# A nanobody against the helical face of a cyanobacterial Dabb protein

The surface covered by this nanobody was a largely helical, acidic patch on a Dabb family protein from Cyanobacteriota. Carboxylates lay scattered around a few nonpolar and aromatic side chains. All structures and binding outcomes described here were computed from models of the interface, and none was measured.

Target sequence: MNVYSILLTGLTLGSFSVSLPVSREVQRRHANSSIVRHIVLVDLKPEVSQAEIDELVEVGLYQLQKIPGVLTLEFGETARDDRPVHIGDYDLAIYMEFENLADLDRYRSHPVHEDFVADYQHLWDGIRVLDFYGQSLDR

Starting nanobody: QVQLQESGGGLVQAGGSLRLSCAASGSISDKGIWTWYRQAPGKQREWVATMLPDGHALYASSVEGRFTLSRDNAKNTVYLQMNSLKPEDTAVYYCNLRQWGRHYWGQGTQVTVSS

Folding the sequences together gives this model.
Amino acid sequence: MNVYSILLTGLTLGSFSVSLPVSREVQRRHANSSIVRHIVLVDLKPEVSQAEIDELVEVGLYQLQKIPGVLTLEFGETARDDRPVHIGDYDLAIYMEFENLADLDRYRSHPVHEDFVADYQHLWDGIRVLDFYGQSLDR
Amino acid sequence: QVQLQESGGGLVQAGGSLRLSCAASGSISDKGIWTWYRQAPGKQREWVATMLPDGHALYASSVEGRFTLSRDNAKNTVYLQMNSLKPEDTAVYYCNLRQWGRHYWGQGTQVTVSS
Repeated sequence: MNVYSILLTGLTLGSFSVSLPVSREVQRRHANSSIVRHIVLVDLKPEVSQAEIDELVEVGLYQLQKIPGVLTLEFGETARDDRPVHIGDYDLAIYMEFENLADLDRYRSHPVHEDFVADYQHLWDGIRVLDFYGQSLDR
Repeated sequence: QVQLQESGGGLVQAGGSLRLSCAASGSISDKGIWTWYRQAPGKQREWVATMLPDGHALYASSVEGRFTLSRDNAKNTVYLQMNSLKPEDTAVYYCNLRQWGRHYWGQGTQVTVSS
């Protein structure tokens, strides 16, 4: 039994359109914290040493922080992976914040970012990326 | 081909100073990254300091404030000035140059700090 067919038949009779715009406007106000959070999980090659990781982190913090539009930059290691819900198959995390998606896009194409990747990408087997908007009652 | 030669290691008393040199021969890029590592017996290799192409130096927290990187572009040489040396600084120190996706290593120079 298709729930869509029942709902569409029931909703065609009334003030269908008025209720929908109000709900979307409320959701937009709560999502109006437009800071973009950018998380990169880095899978390092097995042969990568702690010395290479330390260098990567310190150089990355110095070079990438200087790129226009970067509001926050942090490098970190897995804090724990001892629960079934933990994502624990990464070695390094990079957390960044940007004012908007356009700034993130300019960051990704910036010559400093491209040079950093070219200099260090031999250390990793892959990356996984999350980009999302934040929403908070205190902001 | 690029070759690196470290020098300036030796035996020194705790609290003393040494200056290590890493001289490069061959074609050297202005975008090259120069790094010092060290390895004590039975320990993992440790990052010490990096000289970036813009001339900025970055240091491991264990040596910051005591060690200073500098570069002489005319001689294609980087220097590591090591002050206030401690017994835990005892290691073989290796110079690395990274340019155009390639790594070049020296043979290492021994630093021994006695108490």

Numbering runs sequentially along each chain, without an antibody numbering scheme. One helical stretch of the target presented A51, E55, V59 and Y62 to the nanobody's framework and CDR2. Another presented D115, D119, Y120 and H122 to CDR1 and CDR3. Each mutant was compared with the template, the best design up to that point, beginning with the starting nanobody.

## CDR1 and the acidic patch

I33L, in CDR1, left predicted affinity essentially unchanged. Leucine rested against target D119 as isoleucine had, suggesting that either shape could fit there. Binder T50 gained contact with target V59, and binder R98 with target D119, but to no net benefit, so the template kept I33.

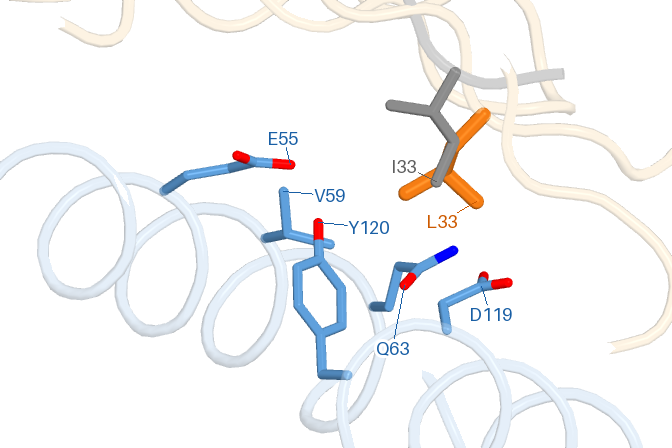
I33L near target V59, D119 and Y120, with the old side chain in gray, the new one in orange and target residues in blue. In every panel, a dashed line is a polar contact in that particular model; a bond that most other predictions lack is treated as absent in the text.

K31H in CDR1, together with R98K in CDR3, was expected to give a weaker binder. K31 had formed a salt bridge with target D115, while R98 had paired with target E55 and both hydrogen-bonded to and leaned on target Y120. The mutant could not be placed reliably, leaving each mutation's share unknown, and it was dropped.

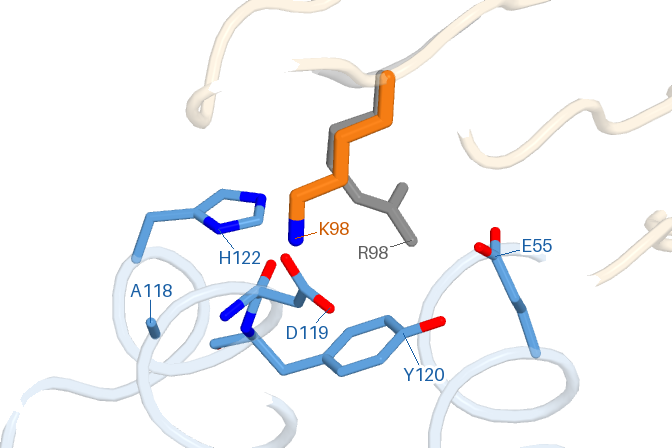
R98K laid onto the template's pose, near target E55, D119 and Y120.

With K31E and the CDR2 mutation T50N, the modelled interface deteriorated sharply. No dependable pose emerged, and the template stood. Glutamate would bring a negative charge to where lysine had paired with target D115, so repulsion was a plausible cause. T50 had only grazed target E55 and V59, though asparagine may also have contributed.

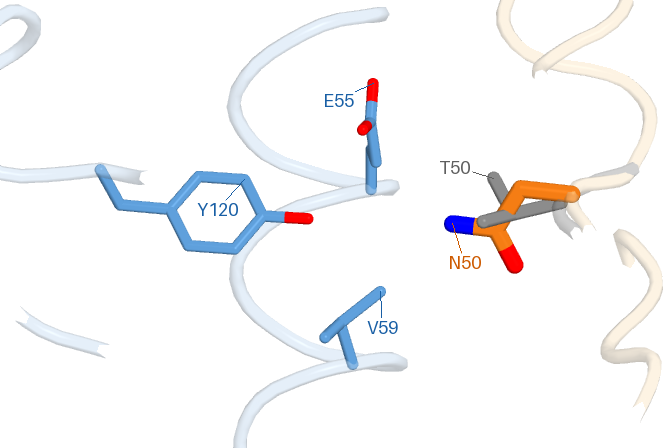
T50N overlaid on the template's pose, beside target E55, V59 and Y120.

## CDR2 over the nonpolar patch

The CDR2 pair L52Y and L58Y was predicted to destabilize the complex. Both leucines had lain against target V59 and Y62, with L52 also reaching target Q63. Two bulky rings may have crowded this patch, but the mutant had no convincing pose in which to check. Neither was kept.

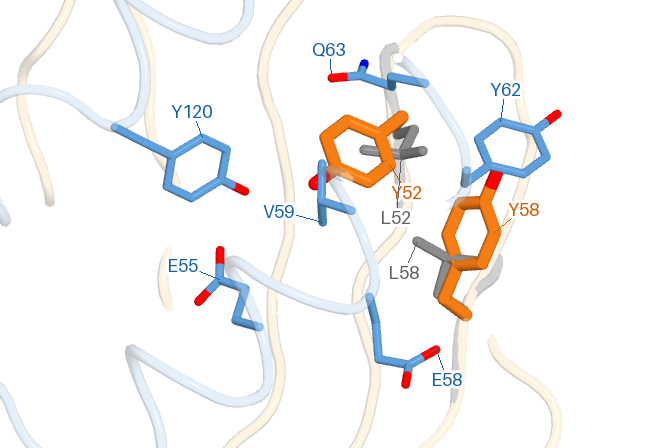
L52Y and L58Y laid onto the template's pose, around target V59, Y62 and Q63.

Predicted affinity was also lower for L52I with H56M, again in CDR2. Isoleucine moved the branch point of the side chain facing target V59, Y62 and Q63, and methionine removed a ring that had rested on target Y62. Either could have loosened the fit. The binding mode was uncertain, and the template stayed.

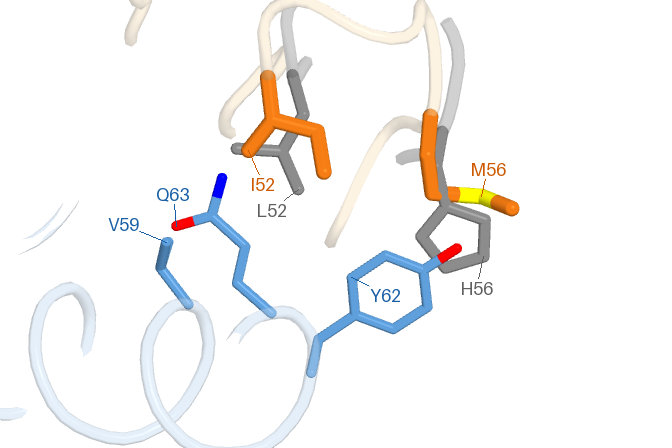
L52I and H56M with target V59, Y62 and Q63.

## CDR3 and CDR1 along the carboxylates

R98K with R102K, both in CDR3, improved the modelled interface greatly. K98 preserved the salt bridge to target E55 and lay against target D119 and Y120, though arginine's hydrogen bond to Y120 was gone. Position 102 had no persistent target contact before or after.

Elsewhere, binder T50 met target V59, binder L58 reached target E58, and binder D54 hydrogen-bonded to target Y62, while binder I33 left target D119. The slimmer lysine at 98 may have let the surfaces settle together, but neither mutation was tried alone. This mutant became the template.

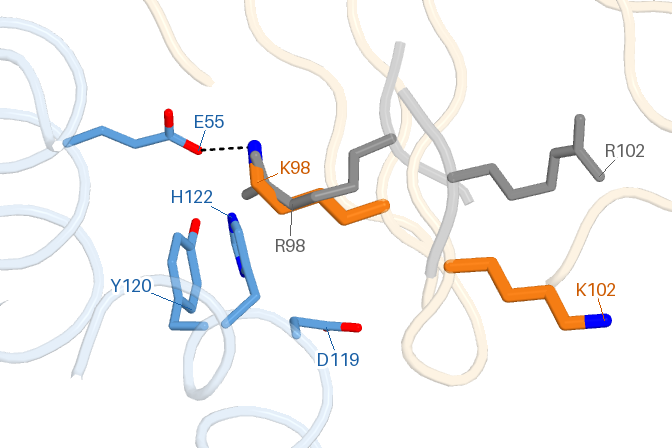
R98K and R102K, with target E55, D119, Y120 and H122.

On that template, K31H alone was expected to make a much weaker binder. It gave no reliable pose and was discarded. Histidine is shorter than lysine and mostly neutral, and in this background it apparently could not make up for the salt bridge to target D115.

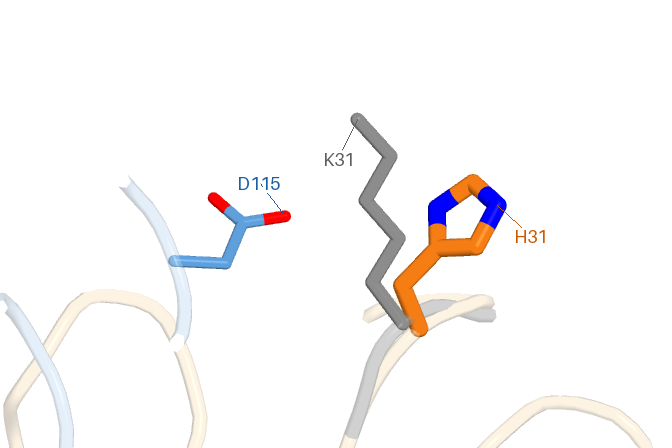
K31H laid onto the template's pose, next to target D115.

Two CDR3 tryptophans, K98W and G101W, were predicted to destabilize the complex severely. The first removed the charge paired with target E55. The second put a large ring on a residue whose backbone had hydrogen-bonded to target D119. Lost charge and crowding were both plausible, but the pose was unresolved, and the pair was rejected.

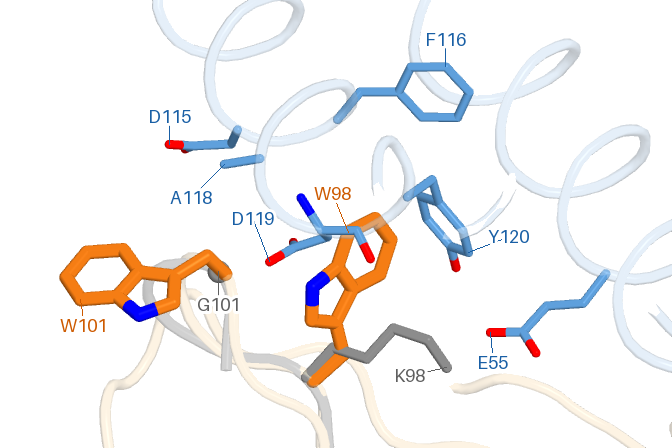
K98W and G101W overlaid on the template's pose, near target E55, D119 and Y120.

Predicted affinity fell steeply with K31T in CDR1 and Q99L in CDR3. Threonine could not reproduce lysine's salt bridge to target D115, and leucine replaced a polar residue that had just brushed target D119. Neither seemed suited to acidic surroundings, though without a trustworthy pose this remained an inference. The template was unchanged.

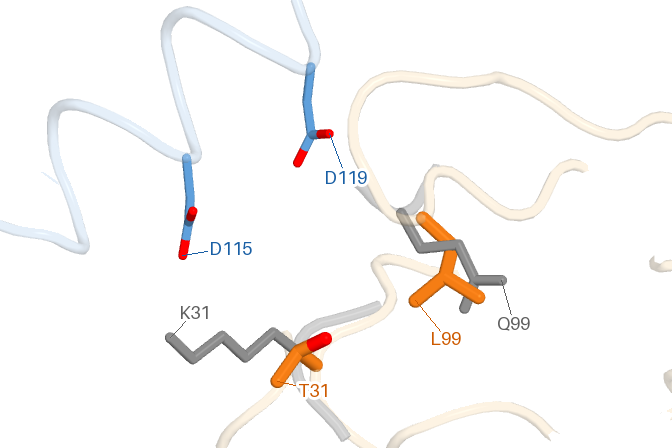
K31T and Q99L laid onto the template's pose, near target D115 and D119.

The modelled interface improved with G32T, in CDR1. Neither glycine nor threonine made lasting contact with the target, so the contacts did not explain the gain. Threonine restricts the backbone more and may have steadied the loop. The mutation joined the template.

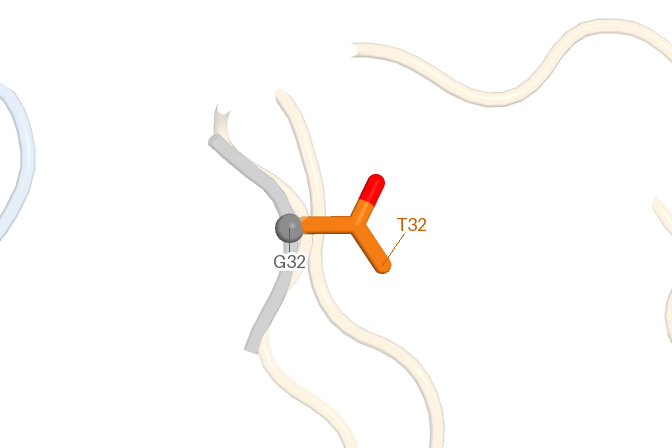
G32T, with no target residue close enough to be drawn.

## Around target Y62 and D119

H56R, in CDR2, gave a far lower predicted affinity and was not retained. Histidine had rested against target Y62, whereas the arginine mutant found no settled pose. A compact ring may suit that tyrosine better than a long, flexible chain, and the nearby target K66 could have repelled the added charge.

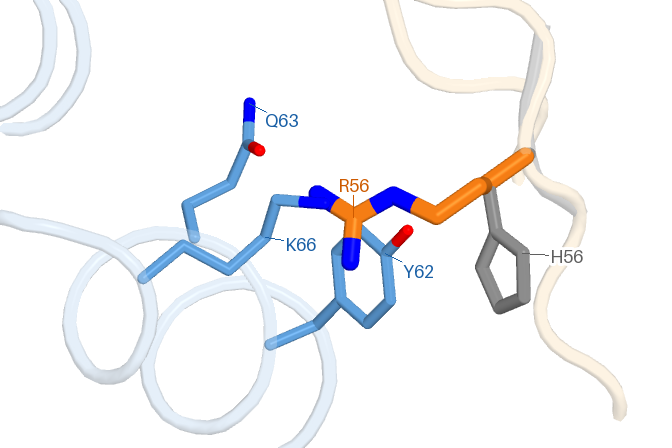
H56R laid onto the template's pose, near target Y62, Q63 and K66.

Combining T50R and L58W in CDR2 made the modelled interface deteriorate badly. T50 had touched target V59, and L58 had covered target E58, V59 and Y62. Both replacements were much larger and probably overfilled the space, although the mutant's placement was too uncertain to tell. Both were dropped.

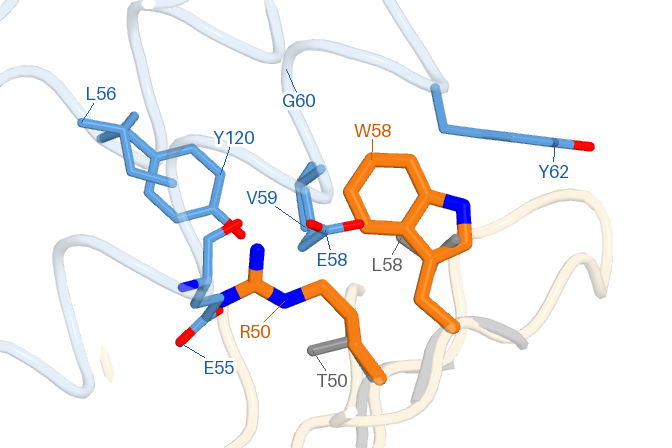
L58W and T50R overlaid on the template's pose, around target E58, V59 and Y62.

The CDR3 mutant G101N was expected to be a far weaker binder. Glycine's backbone had hydrogen-bonded to target D119, and with asparagine no credible pose was found. The loop may need glycine's flexibility or small size here, a reading that also fits the earlier tryptophan mutant. G101 stayed.

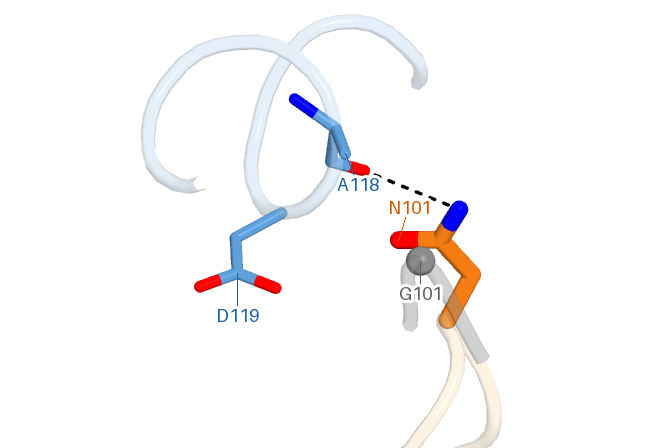
G101N near target A118 and D119.

L58V, in CDR2, was predicted to destabilize the complex strongly. Valine still touched target E58 but lost leucine's contacts with target V59 and Y62, apparently falling short of them. Binder T35 also lost its packing against target E55, binder R45 left target A51, and binder G101 lost its hydrogen bond to target D119. The template kept leucine.

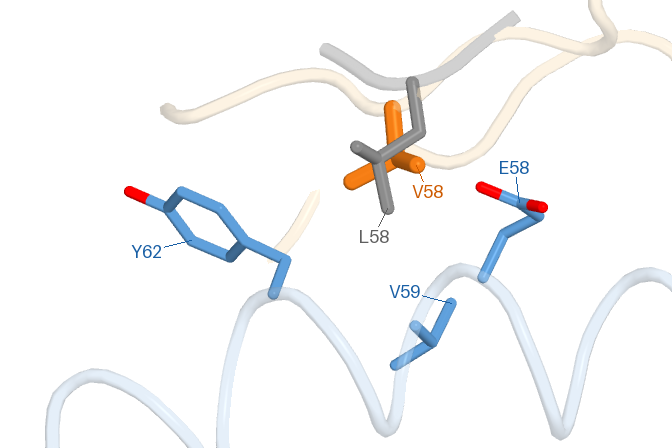
L58V beside target E58, V59 and Y62.

L52Y on its own, in CDR2, lowered predicted affinity considerably. Tyrosine still lay against target Y62 and Q63 and added a hydrogen bond to Q63, but it lost target V59 and the nanobody shifted. Framework residues Y37, Q44 and E46 gained contacts, while binder K31 lost its salt bridge to target D115 and binder T35 parted from target E55. The larger ring seemed to fit only by displacing the binder, and it was rejected.

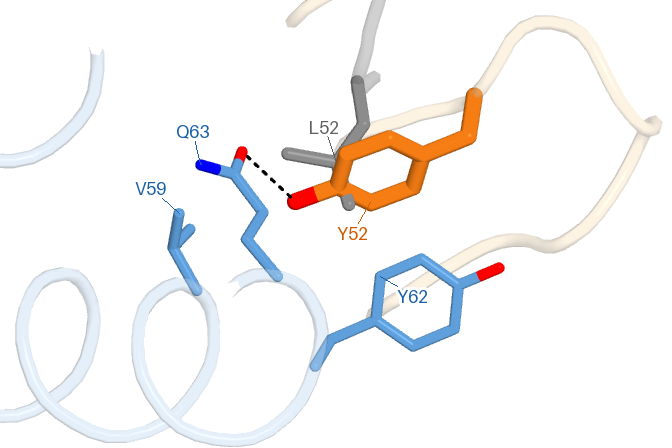
L52Y beside target V59, Y62 and Q63.

## The loops near target D115 and H122

K31H in CDR1, paired with H103A in CDR3, was expected to give a stronger binder. H31 gave up the salt bridge to target D115 but lay against both D115 and D119, hydrogen-bonding to the latter. A103 made no stable contact, whereas H103 had touched target H122 and hydrogen-bonded to it and to the backbone of target D119.

Binder I33 now met target D119 and Y120, and binder K98 exchanged target D119 for H122. Binder T50 left target V59, and binder D54 lost its salt bridge to target K66. Trimming residue 103 may have let the loops reseat. However, G32T had also arrived since K31H was tried alone, so the reversal could not be assigned to H103A. This mutant became the template.

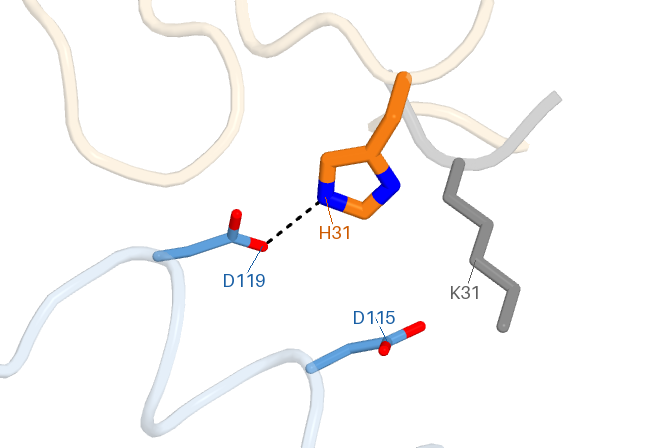
K31H beside target D115 and D119.

P53S in CDR2 with A103P in CDR3 made no appreciable difference to the modelled interface. Neither position held a steady target contact before or after, which may explain the tolerance. Binder W100 lost contact with target A118, and the mutations were not adopted.

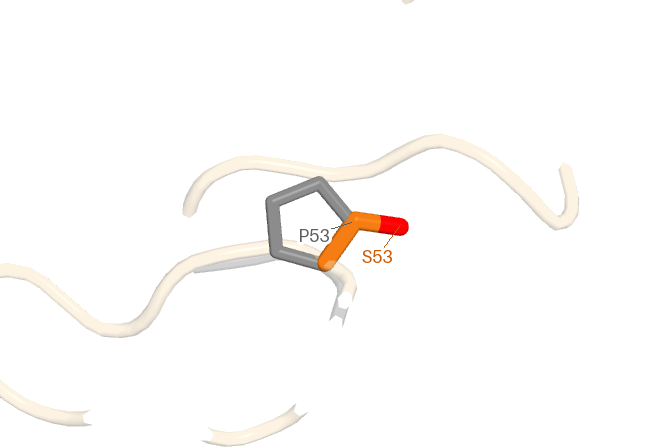
P53S, with no target residue near enough to be drawn.

## What this surface favors

The best design carried K31H, G32T, R98K, R102K and H103A. It had a confidently modelled interface and was expected to be a much stronger binder than the starting nanobody.

Best design: QVQLQESGGGLVQAGGSLRLSCAASGSISDHTIWTWYRQAPGKQREWVATMLPDGHALYASSVEGRFTLSRDNAKNTVYLQMNSLKPEDTAVYYCNLKQWGKAYWGQGTQVTVSS

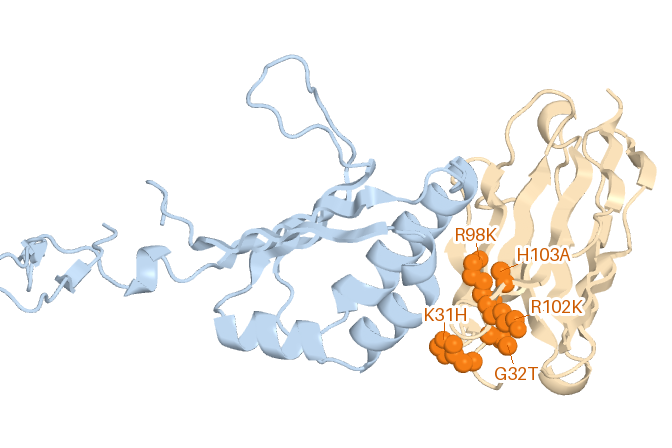
The whole final complex, with the target in pale blue, the binder in pale orange and side chains that differ from the start as orange spheres.

The predictions favored leucines at binder 52 and 58 over target V59 and Y62, with histidine at 56 against that tyrosine. They also favored a positive charge at binder 98 facing target E55, with lysine in the best design. Binder T35 and Y37 hydrogen-bonded to the same glutamate, W47 spanned target A51 to E58, and W100 covered target D115 and A118, though none of these four was varied.

Near target D115 and D119, binder 31 did best as a hydrogen-bond donor with some reach: lysine, or histidine in the company of T32 and A103. Binder 33 accepted either isoleucine or leucine, and glycine was preferred at 101.

The predictions argued against tyrosine at binder 52, valine at 58, arginine at 56 and asparagine at 101. With less certainty, since these came in pairs, they also disfavored an acidic or short side chain at 31 and added bulk at 50, 58 or 98.